Designing an antibody Fv against a DEP domain

How can antibody loops grip a surface where helices and loops mix oily side chains with charges and amides? Burying hydrocarbon pays, but stripping water from a polar group costs energy unless a partner replaces it. Our target is the DEP domain of Schizosaccharomyces pombe Rho-GTPase-activating protein 8. Every structure and binding effect here is computed, not measured.

Target sequence: VLQEIPLQDYRVPILGTYPNTCSGNIIVSWLQENLPVPTLVAAEAFGQDLIAQGFLRHMGVGGSFVNSTNFHYQWKDKAFQFAG

Starting Fv: VH: EVQLVESGGGLVQPGGSLRLSCAASGFTSDYPYENWVRQAPGKGLEWVGEIRKKYRGTTTHYAESVKGRFTISRDDSKNSLYLQMNSLKTEDTAVYYCARIAPWYIPGGSFRYEDIPWGQGTTVTVSS VL: DIVMTQTPLSLSVTPGQPASISCKSSQSVVYFPFLTGLNWVLQKPGQSPQRLIYEVSNRFSGVPDRFSGSGSGTDFTLKISRVEAEDVGVYYCMQSSKGSTFGQGTKLEIK

This is the structural model for those sequences.
């Protein structure tokens, strides 16, 4: 399932490149398309729960999950244990 | 108060076609996960397929036993679900139900579901 | 396809006694964080199927609290703490994580 999410490296100058990232808006679209998460409000809450449980990490400082092109999130290794 | 009513069943010869309908009366959600499930005489329940309305369109999925022969569609203006059955086989003889099986996620790790009982079914008999 | 295997396929229970039905899937039905597509359905004699349990352990509205679901991954259980005459019927587990698949059913009868 997660192999279908568009993933890319997230470049942070000086600190380096972070794999398996995706912007908030793309994650929201994917959640609504692939899972029983039908509304934007539910998708944002789902994303926030993913951060809280350590499946996603905000690439900025201490951020929440939002439906935006401006914020990026890294999928953590434990998220890839779910086979399709 | 929402009710699912299947129709369109009947007797058909092997190789024939039949179209089933499922009408929902009353309010339904904008994002239904709708299913066709069948039960052959004296046998258990068998999932046939699903149609999901998603953010950017609709998707369908089918059991291997019917893939390529059956097509699920939906008419939102009539709040109706359809099952087009082609190349019918005697093994397709069953009572066919439409149902909304799976709930959906809501904030706080909880789920919501539509309180909709299964319909009474419509009988398809495929015999020569 | 994910195969769902129920045991036993038949139960005969004295009223007031507990019952337990096992459901095993051929692969995990935990298909995403927080999402486990495992449900239970009851079909009483001569009736359409009715919903019992969703997401492993959640009872649908109107389902008595003597019904409970549990399990994880590939192994799931439906328990009835005290069987009543109205509980007669065929119980199906059903996965909804990748398409859907029903188990073979477990027929519950009263002694």
């Amino acid at each position: 399932v997660l192999q279908e999410i568009p993933l890319q490296d997230y470049r942070v100058p000086i600190l380096g490149t972070y794999p398996n990232t995706c912007s908030g808006n793309i994650i929201v679209s994917w959640l609504q398309e692939n899972l029983p998460v039908p509304t934007l409000v539910a998708a944002e809450a789902f994303g926030q729960d993913l951060i809280a449980q350590g499946f996603l990490r905000h690439m900025g400082v201490g951020g929440s999950f939002v439906n935006s092109t401006n914020f990026h999130y890294q999928w953590k290794d434990k998220a890839f244990q779910f086979a399709g | 108060e929402v009710q699912l009513v299947e129709s369109g069943g009947g007797l058909v010869q092997p190789g024939g076609s039949l179209r089933l309908s499922c009408a929902a009366s009353g309010f339904t959600s904008d994002y239904p996960y709708e299913n066709w499930v069948r039960q052959a005489p004296g046998k258990g329940l068998e999932w046939v397929g699903e149609i999901r309305k998603k953010y950017r369109g609709t998707t369908t999925h089918y059991a291997e036993s019917v893939k390529g022969r059956f097509t699920i569609s939906r008419d939102d203006s009539k709040n109706s679900l359809y099952l087009q059955m082609n190349s019918l086989k005697t093994e397709d003889t069953a009572v066919y139900y439409c149902a909304r099986i799976a709930p959906w996620y809501i904030p706080g790790g909880s789920f919501r579901y539509e309180d909709i009982p299964w319909g009474q079914g419509t009988t398809v008999t495929v015999s020569s | 396809d994910i195969v769902m295997t129920q045991t036993p396929l038949s139960l005969s229970v004295t009223p007031g006694q507990p019952a337990s039905i096992s459901c095993k899937s051929s692969q995990s039905v935990v298909y995403f964080p927080f999402l486990t597509g495992l449900n239970w359905v009851l079909q009483k004699p001569g009736q359409s199927p009715q919903r019992l349990i969703y997401e492993v352990s959640n009872r649908f509205s109107g389902v008595p609290d003597r019904f409970s679901g549990s399990g994880s991954g590939t192994d799931f259980t439906l328990k009835i703490s005290r069987v009543e005459a109205e509980d007669v019927g065929v119980y199906y587990c059903m996965q909804s994580s990748k398409g859907s698949t029903f188990g073979q059913g477990t027929k519950l009868e009263i002694k």

Numbering runs sequentially along each chain. Binder residues carry HC or LC, for heavy or light chain, and unprefixed residues are the target's. Each candidate is made from and compared with the parent, the best design so far.

1. The starting Fv has no reliable pose, so its contacts are unknown. Might HC Y33->W + HC G109->L + LC P33->L make it a weaker binder? Probably weaker, the prediction says. The pose stays unresolved, leaving no contacts to explain why.

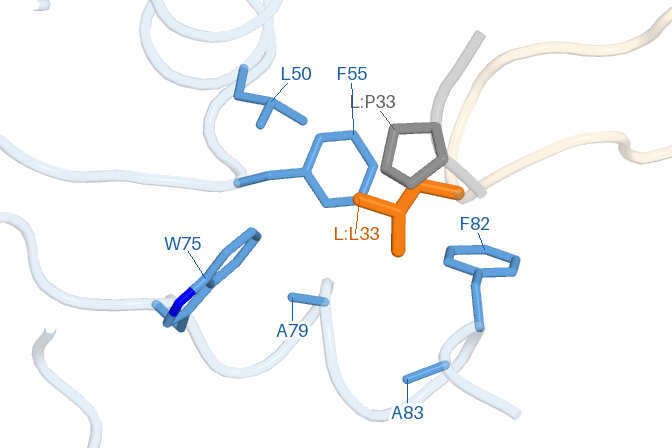
LC P33->L near L50, F55, A79 and F82, with the old side chain gray, the new one orange and target residues blue. These views use one predicted model apiece and draw its polar contacts as dashes; the text follows the consensus of the predictions, so the two can differ.

2. From the same start, does HC P103->G + HC G109->L + LC V30->L impair binding? No, it improves predicted binding, and this becomes the parent. A pose emerges in which HC L109, in CDR-H3, rests against F46, D49, L50, Q53 and F55. HC G103 makes no lasting contact, and LC L30 grazes V1, L2 and A83. Leucine plausibly suits that largely oily patch, but candidate 1 carries it too, so the accompanying edits seem to matter.

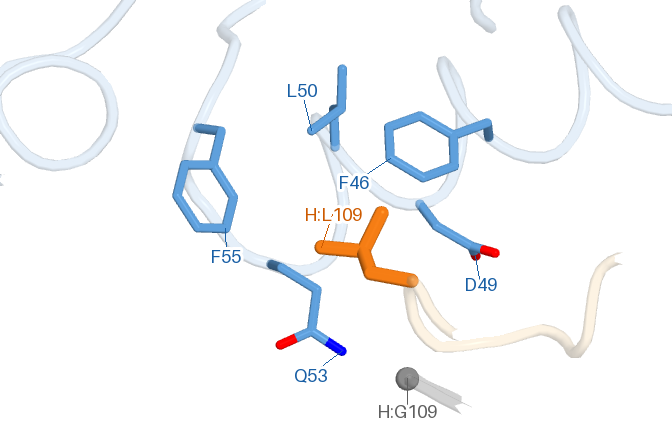
HC G109->L among F46, D49, L50, Q53 and F55, with the old binder laid onto the new pose.

3. Does binding get worse or better when HC L109->R replaces the leucine on that patch? Far worse, by prediction, with no dependable pose. Although D49 could offer a salt bridge, arginine's charge is probably unwelcome among F46, L50 and F55.

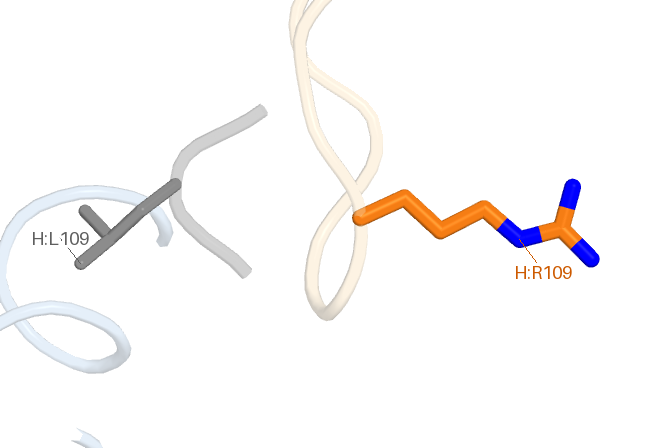
HC L109->R, with the old binder laid onto the new pose.

4. The HC G108 backbone hydrogen-bonds to D49, while in CDR-L1, LC P33 touches F82 and LC F34 touches F55. Is binding better after HC G108->F + LC P33->L + LC F34->Q, or not? It is predicted to be worse. HC F108 meets D49 and Q53, LC L33 meets F55 and A79, and LC Q34 meets F82. The pose shifts and HC Y105 leaves A45 and F46, perhaps because a ring replacing glycine displaces the loop.

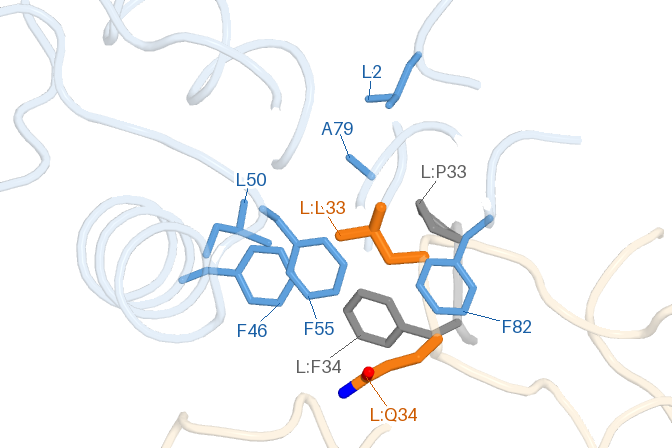
LC P33->L + LC F34->Q near F55, A79 and F82.

5. Would LC P33->L alone, replacing the proline against F82, improve on the parent? Yes, a predicted improvement, and we carry it forward. Leucine keeps F82 and adds F55 and A79, apparently covering hydrophobic surface beyond proline's reach. Candidate 4's setback therefore likely involves its other edits.

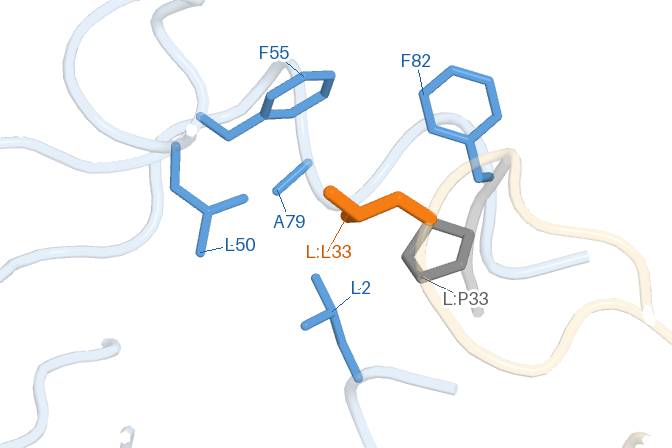
LC P33->L near L2, L50, F55, A79 and F82.

6. HC D30 brushes P38. In CDR-H2, HC R52 hydrogen-bonds to the E33 backbone and HC Y55 skims Q32 and L40. Might HC D30->S + HC R52->M + HC Y55->T weaken binding? Yes, greatly, in the prediction, and no clear pose survives. Methionine cannot donate arginine's hydrogen bond and threonine lacks tyrosine's reach; either could contribute.

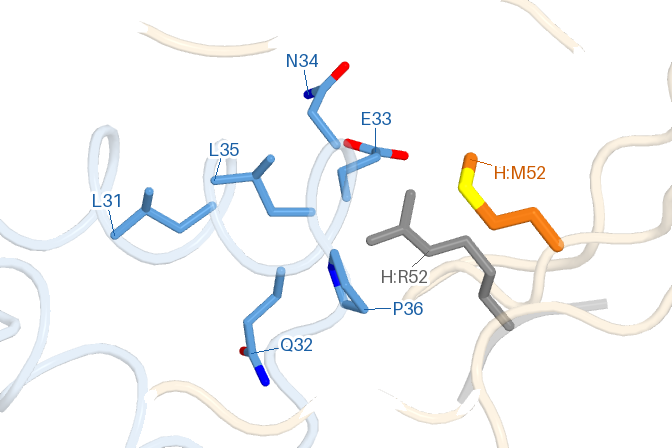
HC R52->M beside the target stretch from L31 to P36.

7. HC Y33, in CDR-H1, grazes N34, L35 and P36; HC P107 grazes D49; LC Y31 leans on L35. Does HC Y33->W + HC P107->G + LC Y31->I impair binding? No, modelled binding improves, giving a new parent. HC W33 settles on L35 and P36, while HC G107 and LC I31 make only glancing contacts. Elsewhere, HC P32 and HC K53 gain P38. The loops may seat better together, but no single edit can take the credit.

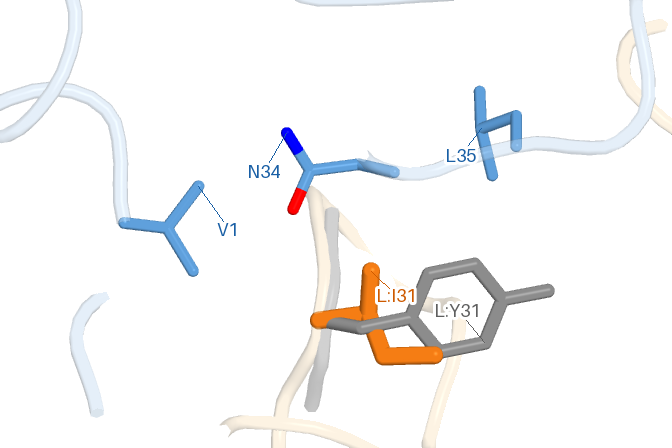
LC Y31->I near V1, N34 and L35.

8. LC L30, LC L33 and LC F34 share F82, and LC L33 also covers F55 and A79. Is binding worse or better with LC L30->W + LC L33->V + LC F34->M? Neither, by prediction, so the parent stays. LC W30 contacts L2, F82 and A83 and hydrogen-bonds to the F82 backbone, and LC M34 spans F55 and F82. LC V33 keeps only F55, so gains and losses may cancel.

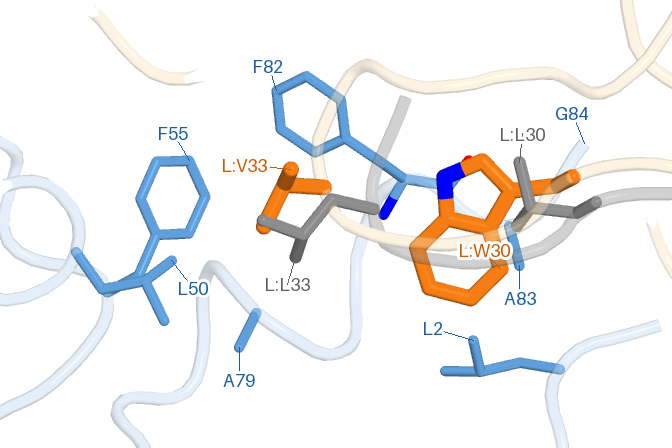
LC L30->W + LC L33->V near L2, F55, A79, F82 and A83.

9. HC W33 covers L35 and P36, HC L109 the F46 patch, and LC L33 the surface around A79. Is binding better after HC W33->Y + HC L109->G + LC L33->I? No, it is computed to be far worse, without a settled pose. Glycine leaving the oily patch bare is a likely cause, though not an isolated one.

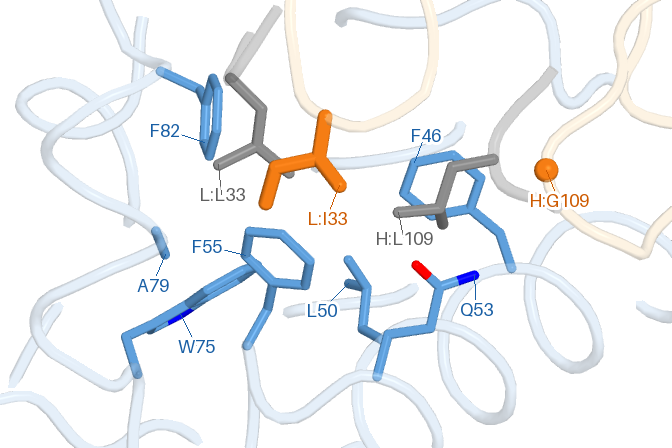
LC L33->I + HC L109->G near F46, L50, F55, A79 and F82.

10. HC W33 lies on L35 and P36, LC F34 lies on F82, and LC L35 just reaches the target's L35. Would HC W33->L + LC F34->I + LC L35->M be an improvement? No, a large predicted step backward. LC I34 retains F82 and LC M35 engages L35 and F46, but HC L33 has no stable contact and HC P32 leaves P36 and P38. Losing the aromatic ring may loosen the hold on this target loop.

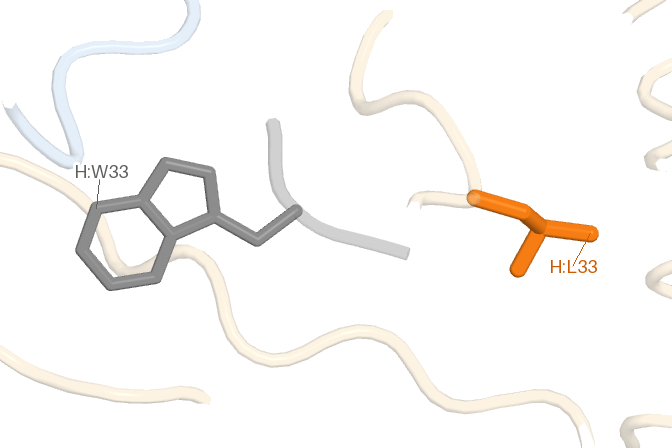
HC W33->L, with the old binder laid onto the new pose.

11. HC K54 hydrogen-bonds to S29, touches Q32 and forms a salt bridge with E33. LC I31 skims V1, W30, N34 and L35, and LC G99 has no regular partner. Might HC K54->G + LC I31->L + LC G99->L weaken binding? Not weaker, just equivalent in the model, so the parent stays. HC G54 grazes Q32, LC L31 rests on L35 and LC L99 remains unengaged. The salt bridge seems dispensable, perhaps offset by new bonds from HC R52 to the N34 and L35 backbone.

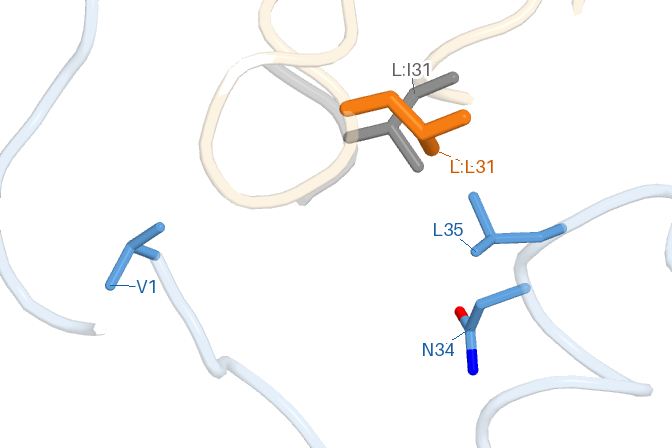
LC I31->L near V1, N34 and L35.

12. LC F32 nestles among L2, W30, F46, L50 and W75, with HC W33 still on L35 and P36 and HC K54 paired with E33. Does HC W33->G + HC K54->Q + LC F32->Y impair binding? Yes, predicted binding is severely impaired, and the pose becomes uncertain. Burying a hydroxyl in an oily pocket could be costly, as could removing the tryptophan ring.

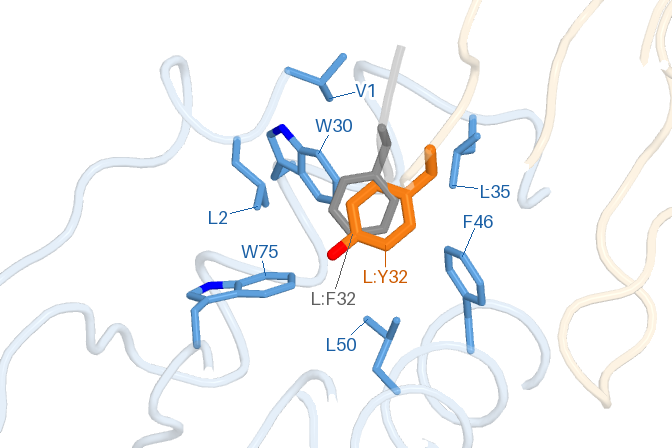
LC F32->Y among L2, W30, F46, L50 and W75.

13. Does binding get worse or better with HC W33->Y alone, shrinking the ring on L35 and P36? Neither, the computation suggests, and tryptophan stays. Tyrosine keeps P36, while HC Y31 picks up P38 and T39. Either aromatic seems adequate, so tryptophan alone probably does not explain candidate 7's gain.

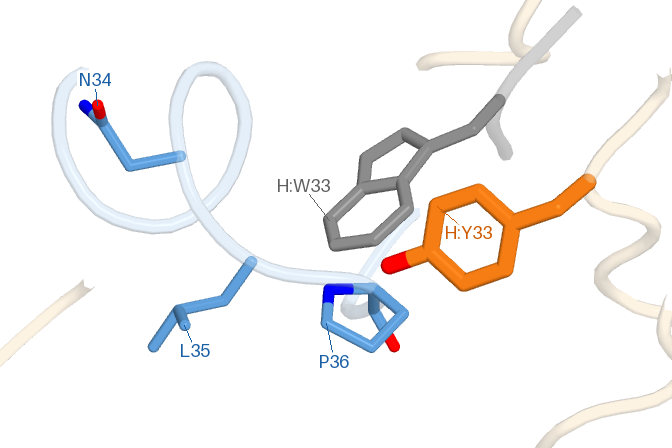
HC W33->Y beside N34, L35 and P36.

14. In CDR-H3, HC L109 occupies its patch, HC F111 covers L35, P36, V37 and F46, and HC Y113 touches P36. Is binding better after HC L109->Y + HC F111->A + HC Y113->W, or not? It is predicted to be far worse, with no trustworthy pose. The larger side chains may crowd the interface while alanine leaves a cavity.

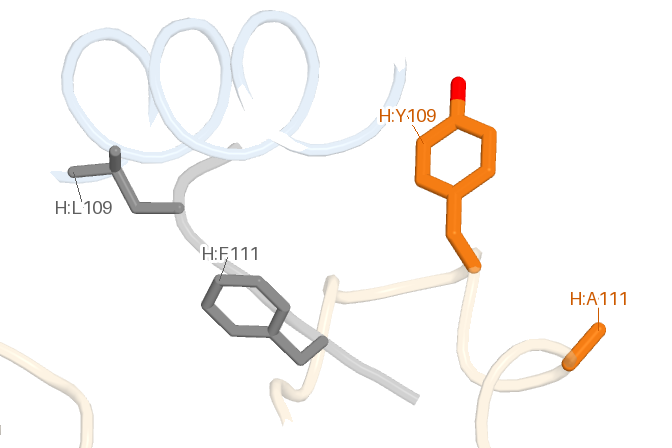
HC L109->Y + HC F111->A, with the old binder laid onto the new pose.

15. HC F111 bridges the P36 loop and F46, LC L30 touches F82, and LC I31 lies loosely around N34. Would HC F111->I + LC L30->I + LC I31->L improve on the parent? No, predicted binding is roughly equal, and the parent remains. HC I111 holds L35 and P36, LC I30 brushes V1 and F82, and LC L31 meets N34. A sizeable hydrophobic side chain may suffice at HC 111.

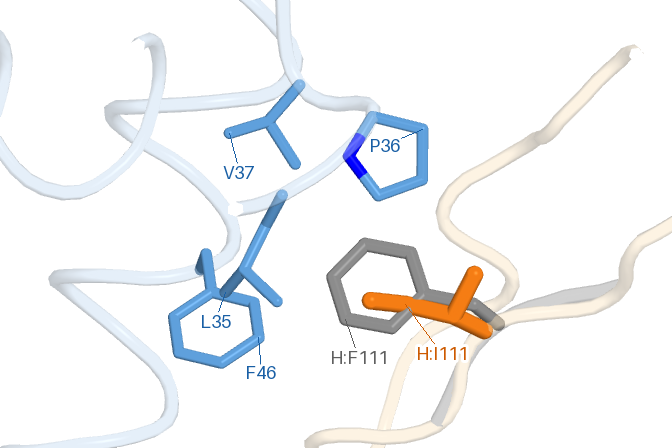
HC F111->I near L35, P36, V37 and F46.

16. HC W33 sits on L35 and P36, HC K54 bonds to S29 and E33, and HC R56 lacks a steady partner. Might HC W33->Y + HC K54->G + HC R56->D make a weaker binder? No, an equivalent one by prediction, so nothing is carried forward. HC Y33 retains P36, HC G54 skims Q32 and P38, and HC D56 hydrogen-bonds to Q32. Again the lysine looks optional, as exposed salt bridges often are.

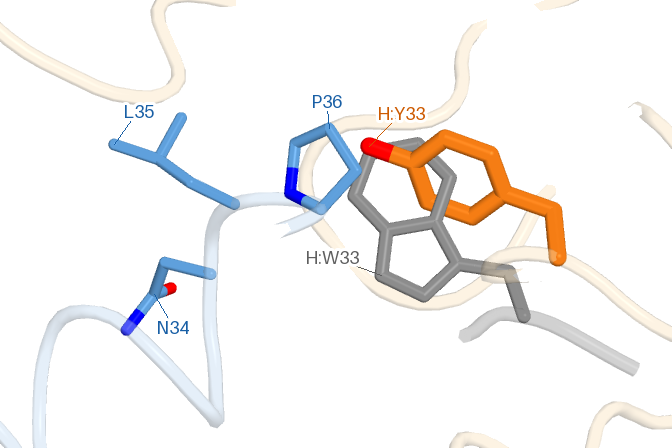
HC W33->Y near N34, L35 and P36.

17. HC Y55 now lies across V28, Q32, T39 and L40, with hydrogen bonds to Q32, P38 and N67. HC W33 covers L35 and P36, and LC S28 grazes G84. Does HC W33->D + HC Y55->S + LC S28->H impair binding? Yes, modelled binding suffers. Neither HC D33 nor LC H28 holds a contact. HC S55 bonds to Q32 and the P38 backbone and touches T39, but loses V28, L40 and N67. Small polar groups probably cannot replace the packing of these rings.

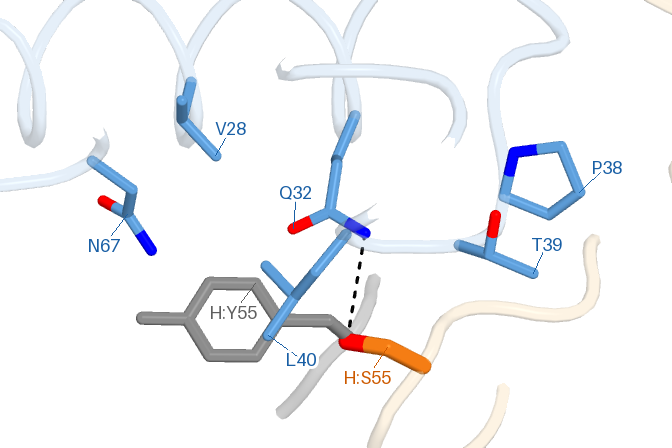
HC Y55->S near V28, Q32, P38, T39, L40 and N67.

The best design is candidate 7, which accumulates HC Y33->W + HC P103->G + HC P107->G + HC G109->L + LC V30->L + LC Y31->I + LC P33->L. It is predicted to bind far better than the start, with moderate confidence in its modelled interface.

Final Fv: VH: EVQLVESGGGLVQPGGSLRLSCAASGFTSDYPWENWVRQAPGKGLEWVGEIRKKYRGTTTHYAESVKGRFTISRDDSKNSLYLQMNSLKTEDTAVYYCARIAGWYIGGLSFRYEDIPWGQGTTVTVSS VL: DIVMTQTPLSLSVTPGQPASISCKSSQSVLIFLFLTGLNWVLQKPGQSPQRLIYEVSNRFSGVPDRFSGSGSGTDFTLKISRVEAEDVGVYYCMQSSKGSTFGQGTKLEIK

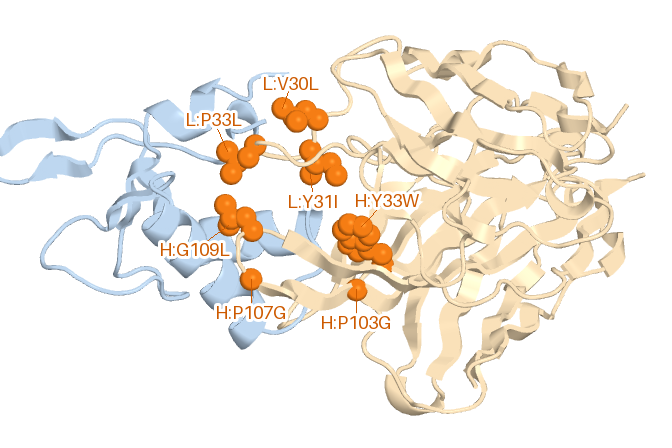
The final complex, with the target pale blue, the binder pale orange and side chains that differ from the start as orange spheres.

So what does this target want? The predictions favor hydrophobic cover around F46, L50, F55 and F82, with leucine at HC 109 and LC 33, each supported by a single-edit comparison. On evidence from combined edits, they also favor phenylalanine at LC 32, and tryptophan or tyrosine at HC 33 with a substantial hydrophobic residue at HC 111 against L35 and P36. At the polar edge, HC R52 and HC Y55 look worth keeping, while the HC K54 salt bridge appears optional. The predictions argue against arginine at HC 109 and, less directly, against glycine or tyrosine there, a bulky ring at HC 108, a hydroxyl at LC 32, or losing the ring at HC 33.